A surface that mixes exposed hydrocarbon with charges of both signs poses a difficult problem: a binder must cover the nonpolar atoms while compensating the polar groups it strips of water. The target here, a DUF721 domain-containing protein from Marinilabiliaceae, presents such a surface, with aliphatic side chains, lysines and glutamates on helices beside a polar loop.

Target sequence: MERKDAQHIKSIIKEYLSQNRDLDHKMLENRVVRSWEKVIGKTVARATTNIYVYQGTLYLSINSSVMRNELLMLKDKIMQALNEEVGHQIVTAIVIR

Starting antibody Fv: VH: EVQLQESGPSLVKPSQTLSLTCSVTGDSVTSYFWSWIRKFPGNKLEYMGYISSGGSTRYHPSLKSRISITRDTSKNQYYLQLNSVTTEDTATYYCARTPNDYWGQGTSVTVSS VL: DIVLTQSPATLSVTPGDSVSLSCRASQSIFNPLHWYQQKSHESPRLLIKYASSLESGIPSRFSGSGSGTDFTLSINSVETEDFGMYFCQQSFDYPATFGGGTKLEIK

Structure prediction before any mutation:
Amino acid sequence: MERKDAQHIKSIIKEYLSQNRDLDHKMLENRVVRSWEKVIGKTVARATTNIYVYQGTLYLSINSSVMRNELLMLKDKIMQALNEEVGHQIVTAIVIR
Amino acid sequence: EVQLQESGPSLVKPSQTLSLTCSVTGDSVTSYFWSWIRKFPGNKLEYMGYISSGGSTRYHPSLKSRISITRDTSKNQYYLQLNSVTTEDTATYYCARTPNDYWGQGTSVTVSS
Amino acid sequence: DIVLTQSPATLSVTPGDSVSLSCRASQSIFNPLHWYQQKSHESPRLLIKYASSLESGIPSRFSGSGSGTDFTLSINSVETEDFGMYFCQQSFDYPATFGGGTKLEIK
């Protein structure tokens, strides 16, 4: 009855690989958030009251309507700059509130 | 420590394909963006393009019809192909990890009959 | 493409002088502006990233400033090892572009 051992080992390997992919993805999302100030500069970063990534979307809360409008016009360039900084295509959309 | 080294021919005839290899040690070609940059006579630098961690590519618009950047993750190498070269492609070619400070030593390529 | 204009093209100085090198972008690039040194027969060496962040291992006599369109690399008390070419590079908008360079040479 050695086939039970082989199936158990396959299951453990699958779970390990899944957990490592999830951790890697979360670490890259955190790198996106940490790169915000580098890319956009201190002035915009100080006006950023909340920032996070969820399901490939970067969510930004900006406490200046002038800055929100400027960032909205540059969403694609900002997204590309952040992804290039972290070395991975993590951000696929930006929402500015 | 991350190290990059370019290899390939130093002389290519016009209309041929320039093929270069960048060998990477100390990091994985799947971890960052990996780029090709060239320096023309007269000290002008041009960012030619990159391959991302996921394998997608982006090329300088002036080169997009004749450039290809590919990789072999098992050898930890990435490659430049530049088709239909002319004497204007004579340059020193660098591979680099972008945006960090890791560059190869550079390889001089002359396009001449 | 974003054009980076470096000035002056050549700067002749005596060791011990303090100098400033200019890089001007054709449009605002916010903060991703980087400075490189390249000596003869060497690959480029990153000095400053993101306008003002000194790269590890680079002497503190180098500093960077600016944002948006106007950026400056400063060298306080130039040493003989500092002579060579200096390039700025932007990474905000694709394709990444380089300035034409400033040659720092001995007077």

Nothing here is measured in the laboratory; all structures and binding effects are computational predictions. Binder residues are marked HC (heavy chain) or LC (light chain), and unmarked residues belong to the target. Numbering runs sequentially along each chain.

At the start, LC Phe30 lies against Ile40, Glu70 and Leu74. LC Asn31 and LC Tyr50 meet Lys38, the tyrosine also bonding to Glu85, and LC Asp93 pairs with Lys77. HC Phe33 covers Glu84, Gly87 and His88, while HC Tyr50 hydrogen-bonds to Gln80 and Glu84. Each round mutates the baseline, the best design so far.

Round 1 introduces HC Phe33Gly + LC Asp93Lys. Predicted affinity falls steeply, and the pair is discarded. The variant cannot be placed reliably, so only the old contacts offer clues. Glycine removes the ring covering Glu84, Gly87 and His88, while lysine puts a positive charge where Lys77 had an acidic partner. Either could be responsible.

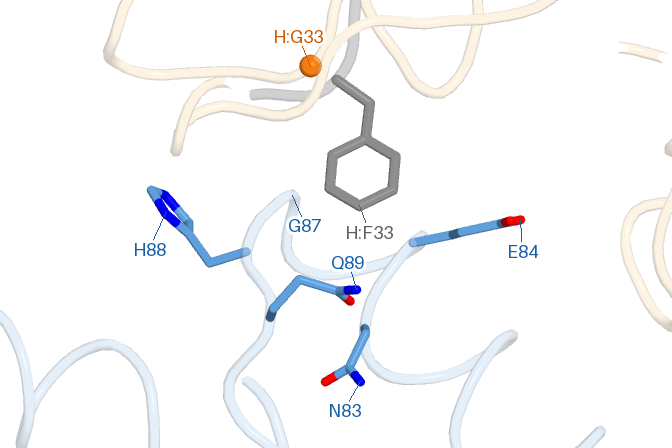
HC Phe33Gly overlaid on the earlier pose, with the old side chain gray, the new residue orange, and target residues including Glu84, Gly87 and His88 blue. Only one of the repeated predictions is pictured each time, with dashes for its possible hydrogen bonds; the text follows the consensus of the predictions, so the two can differ.

Carrying LC Ser52Asp + LC Ser53Glu, the round 2 complex is predicted to be more stable and becomes the baseline. Neither serine has a lasting contact, whereas LC Asp52 grazes Lys42 and LC Glu53 grazes Lys38. Opposite charges attract without tight packing, which may explain a gain from such slight contact.

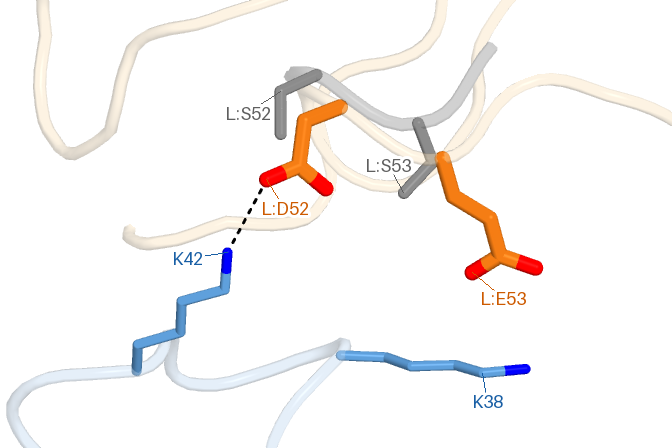
LC Ser52Asp and LC Ser53Glu with target Lys38 and Lys42.

Round 3 evaluates HC Tyr50Leu + LC Asn31Trp. This binder is expected to bind far more weakly than the baseline, and its pose is uncertain. Leucine cannot supply the tyrosine's hydrogen bond to Gln80. Tryptophan may be too large for a position where asparagine fits against Gly41 and bonds to the backbone of Lys38 and Val39.

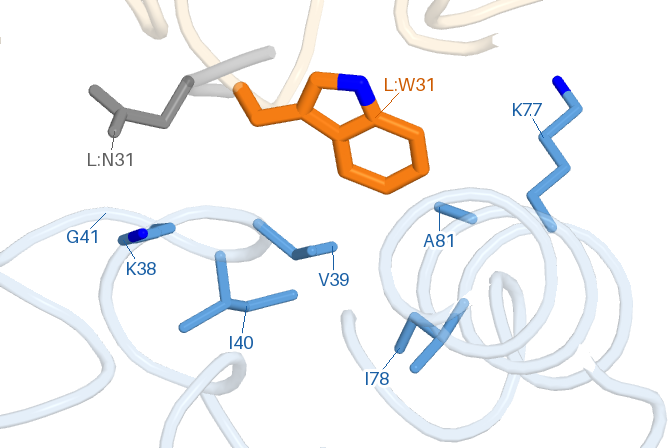
LC Asn31Trp with target residues including Lys38, Val39, Ile40 and Gly41.

Round 4 makes LC Tyr50Trp alone, and predicted affinity goes down. The indole still rests on Lys38 and Glu85 and also reaches Val39, but the hydrogen bond to Glu85 disappears. A larger ring apparently does not repay the loss of a well-placed hydroxyl, so tyrosine stays.

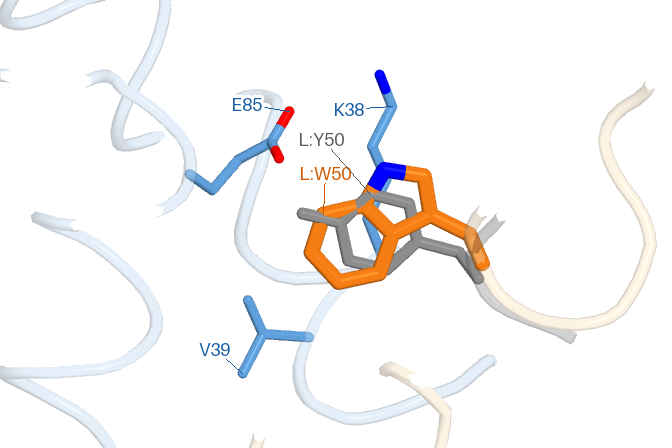
LC Tyr50Trp with target Lys38, Val39 and Glu85.

With LC Phe30Asn + LC Asp52Ile in round 5, the modelled complex appears far less stable than the baseline. No dependable pose emerges. A small amide probably cannot replace the phenyl ring over Ile40 and Leu74, and isoleucine removes the charge near Lys42, but the two effects cannot be separated.

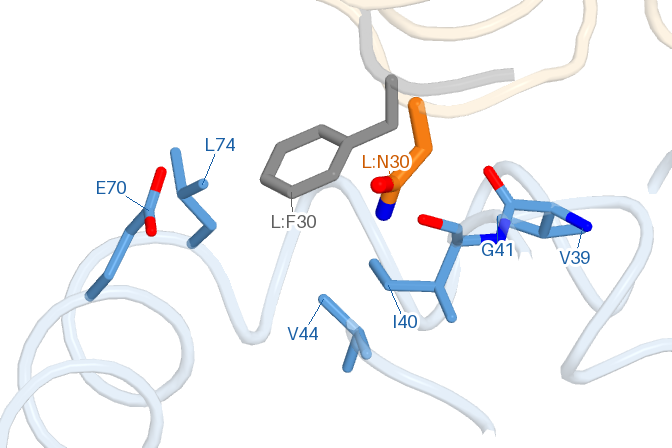
LC Phe30Asn overlaid on the earlier pose, with target residues including Ile40, Val44 and Leu74.

Round 6 tests LC Tyr94Arg. This binder is predicted to bind more strongly and becomes the baseline. The tyrosine only brushes Glu84, whereas arginine forms a salt bridge with it and a hydrogen bond to Gln80. The guanidinium group, both a cation and a hydrogen-bond donor, seems well suited to an acid lying beside an amide.

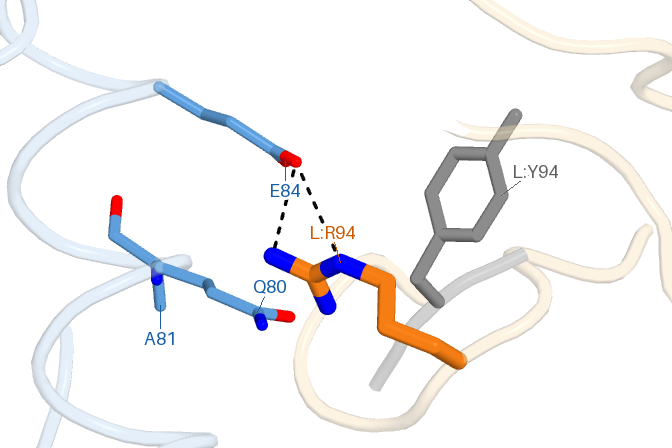
LC Tyr94Arg with target Gln80, Ala81 and Glu84.

For HC Ser53Asp + HC Pro99Arg in round 7, predicted affinity goes up, and both mutations are kept. Aspartate turns a glancing approach to the target loop into packing and a hydrogen bond with His88. Arginine, replacing a proline with no regular contact, lies against Glu85 and forms a salt bridge. Either or both may supply the gain.

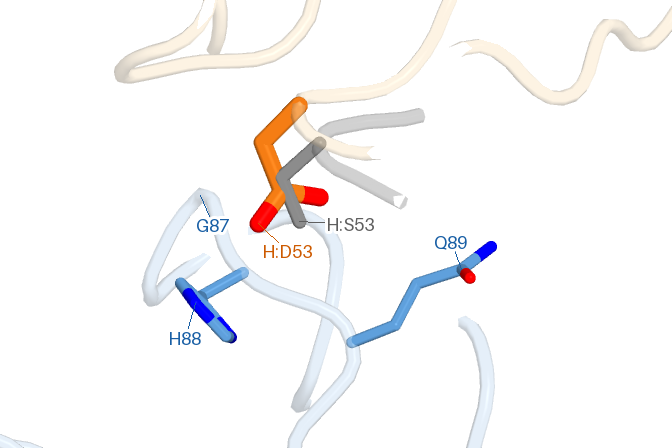
HC Ser53Asp with target Gly87, His88 and Gln89.

Carrying LC Asp93Tyr + LC Arg94His, the round 8 complex is computed to be about as stable as the baseline, which stands. Tyrosine keeps the packing on Lys77 without the salt bridge, and histidine loses hold of Gln80 and Glu84. Meanwhile HC Arg58 gains a salt bridge to Glu84, which may offset these losses.

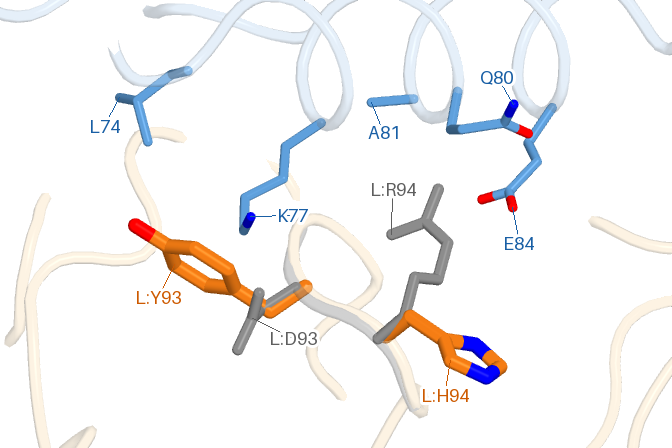
LC Asp93Tyr and LC Arg94His with target residues including Lys77, Gln80 and Glu84.

Round 9 evaluates HC Ser31Asn + LC Asn31Tyr. Predicted binding is weaker than the baseline's. HC position 31 remains marginal to the interface. LC Tyr31 settles on Ile40 and Gly41, giving up the asparagine's contacts with Lys38, and LC Phe92 leaves Ile78. As in round 3, a bulky ring here may disturb the fit, although neither round isolates it.

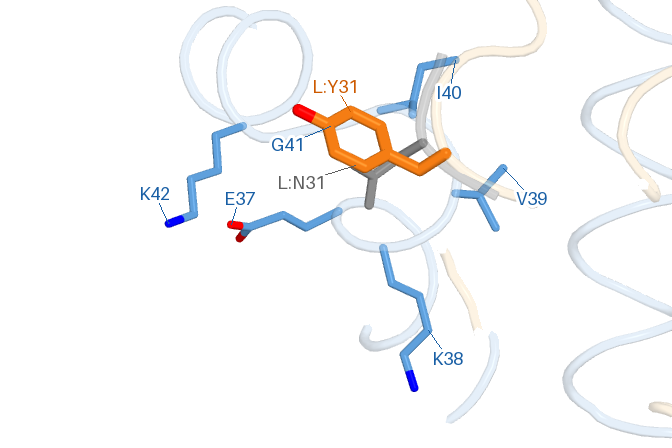
LC Asn31Tyr with the target stretch from Glu37 to Lys42.

Round 10 brings HC Ser52Asp + LC Ala96Arg. Predicted affinity rises, making this the baseline. Where serine hardly reaches Gln89, aspartate packs against it and forms a hydrogen bond. Arginine spans a distance that alanine cannot and pairs with Glu84. Both mutations plausibly help by giving partners to polar target groups.

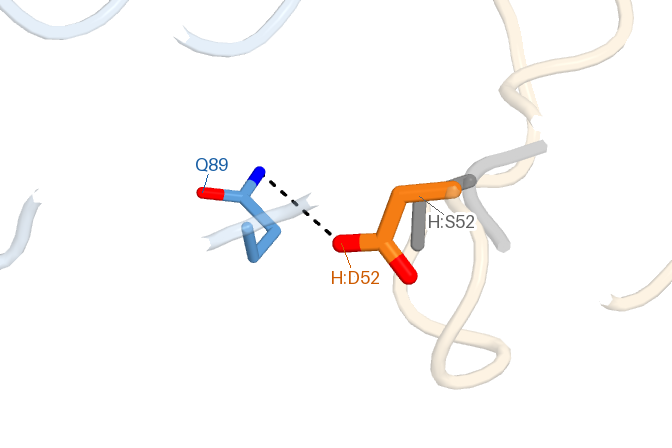
HC Ser52Asp with target Gln89.

With HC Phe33Tyr + LC Tyr50Arg in round 11, the modelled complex appears less stable than the baseline. HC Tyr33 bonds to Gln89, but HC Asp52 loses that partner and HC Arg58 stops packing on Gln80. LC Arg50 forms a salt bridge with Glu85, yet sits near the positive Lys38. Repulsion and displaced contacts may outweigh the new bonds, including one from HC Arg99 to the Glu85 backbone.

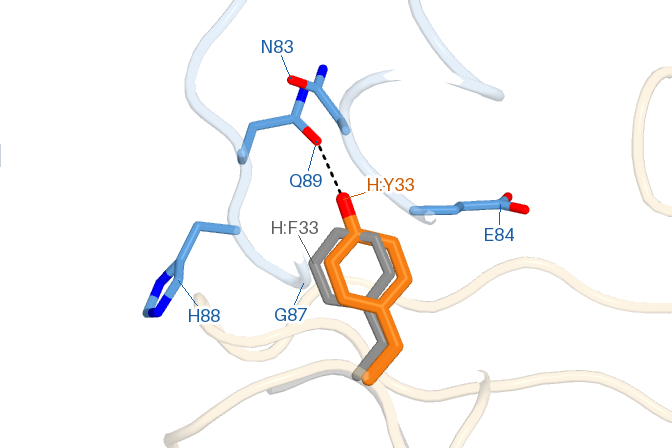
HC Phe33Tyr with target Asn83, Glu84, Gly87, His88 and Gln89.

Round 12 tests HC Ser31Ala + LC Pro32Ala. This binder is expected to bind more strongly and becomes the baseline. Locally, contacts are lost: HC position 31 drops its backbone hydrogen bond to His88, LC Ala32 only skims the Val39 that proline rested on, and LC Asn31 releases Lys38. Elsewhere, LC Glu53 gains a salt bridge to Lys38 and HC Arg99 bonds to the Glu85 backbone. The interface may be settling differently, but the contacts give no clear cause.

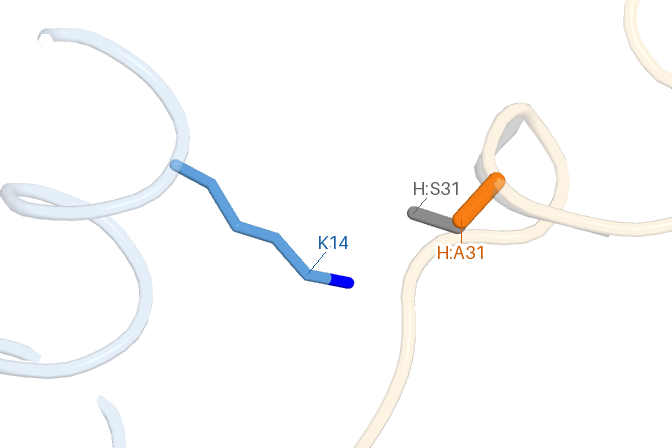
HC Ser31Ala, with the old binder overlaid on the new pose and target Lys14 drawn.

For LC Ala32Val in round 13, predicted affinity goes down, so alanine stays. Valine restores packing on Val39, but LC Phe92 loses its own contact there and the bridge from LC Glu53 to Lys38 breaks. That bridge is also absent with proline, suggesting that a small residue lets its neighbours approach the target.

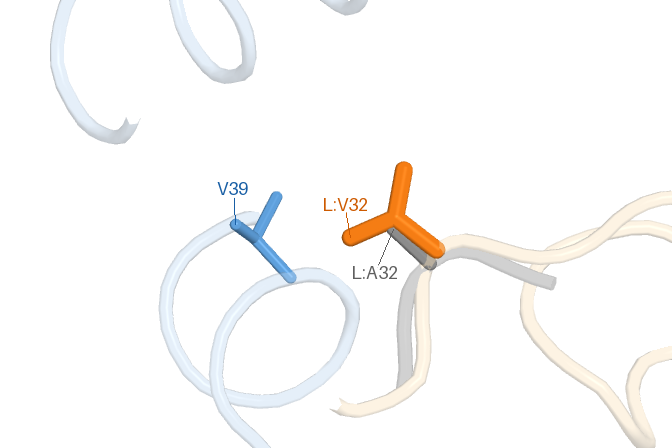
LC Ala32Val with target Val39.

Carrying LC Phe30Tyr, the round 14 complex is predicted to be about as stable as the baseline, and phenylalanine is retained. Both rings cover Ile40, Val44 and Leu74. The aromatic surface seems to be what matters, with the hydroxyl adding little.

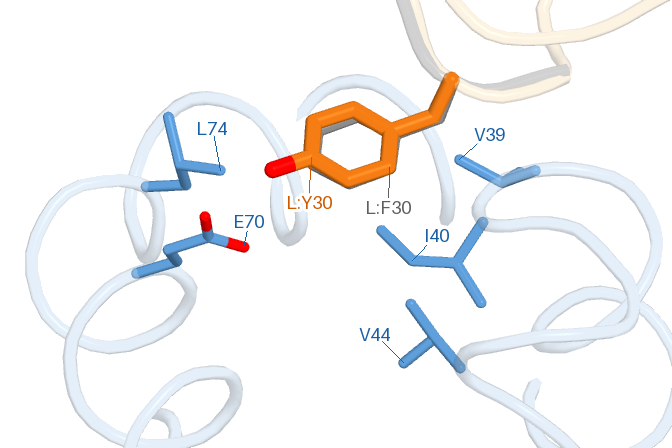
LC Phe30Tyr with target residues including Ile40, Val44 and Leu74.

Round 15 evaluates HC Tyr32Asn + LC Glu53Ser. Predicted binding is about as strong as before, and the baseline stands. Packing on Gly87 dwindles, and both LC position 53 and HC Arg99 lose their salt bridges. The contacts do not explain this tolerance, which cautions against treating either bridge as essential.

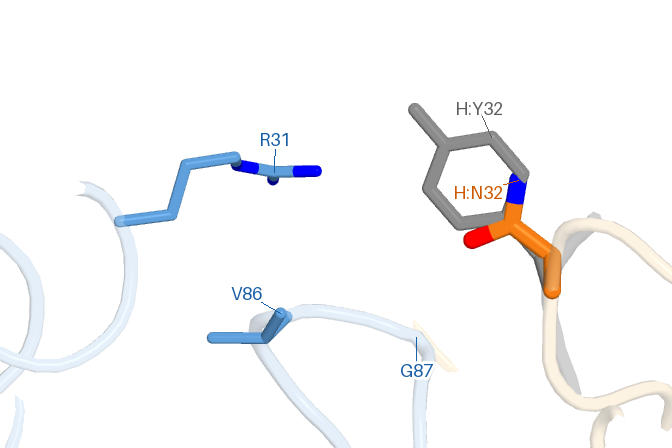
HC Tyr32Asn with target Arg31, Val86 and Gly87.

Round 16 introduces HC Arg99Asp + LC Arg96Trp. Predicted affinity drops sharply, and neither is kept. Aspartate loses all of the arginine's contacts with Glu85, while tryptophan lies against Glu84 without balancing its charge. Removing two cations and adding an anion near adjacent glutamates probably spoils the electrostatic match.

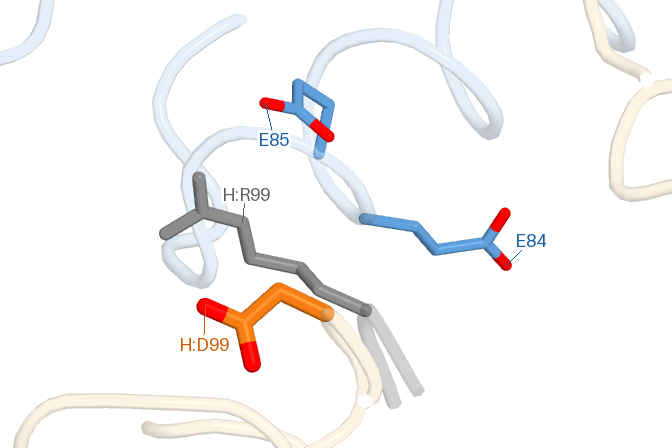
HC Arg99Asp with target Glu84 and Glu85.

The best design is therefore that of round 12, with a confidently modelled interface and predicted binding far stronger than at the start. It carries HC Ser31Ala + HC Ser52Asp + HC Ser53Asp + HC Pro99Arg and LC Pro32Ala + LC Ser52Asp + LC Ser53Glu + LC Tyr94Arg + LC Ala96Arg.

Final sequence: VH: EVQLQESGPSLVKPSQTLSLTCSVTGDSVTAYFWSWIRKFPGNKLEYMGYIDDGGSTRYHPSLKSRISITRDTSKNQYYLQLNSVTTEDTATYYCARTRNDYWGQGTSVTVSS VL: DIVLTQSPATLSVTPGDSVSLSCRASQSIFNALHWYQQKSHESPRLLIKYADELESGIPSRFSGSGSGTDFTLSINSVETEDFGMYFCQQSFDRPRTFGGGTKLEIK

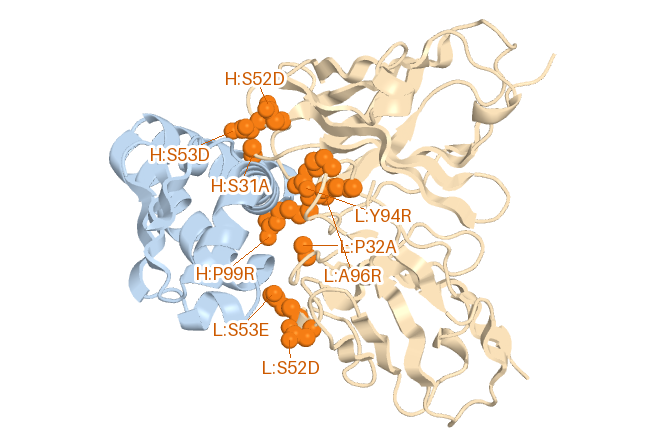
The final complex, with the target pale blue, the binder pale orange and side chains that differ from the start as orange spheres.

Against this target, the predictions favor aromatic contacts surrounded by locally matched charges. Phenylalanine or tyrosine at LC 30 covers Ile40, Val44 and Leu74, with LC Phe92 packing nearby. HC Phe33 lies across Glu84 and the adjoining loop, and the tyrosines at HC 50 and LC 50 hydrogen-bond to Glu84 and Glu85, respectively. Arginines at LC 94, LC 96 and HC 99 suit those same glutamates, while aspartates at HC 52 and HC 53 suit Gln89 and His88. Acids at LC 52, LC 53 and LC 93 complement the target's lysines, although some individual salt bridges appear dispensable.

The predictions also favor compact residues near Val39, namely asparagine at LC 31 and alanine at LC 32. Single mutations argue against valine at LC 32 and tryptophan at LC 50. Paired mutations argue, less specifically, against removing the rings at LC 30, HC 33 or HC 50, adding bulk at LC 31, placing cations beside Lys38 or Lys77, and withdrawing positive charge from Glu84 and Glu85 together.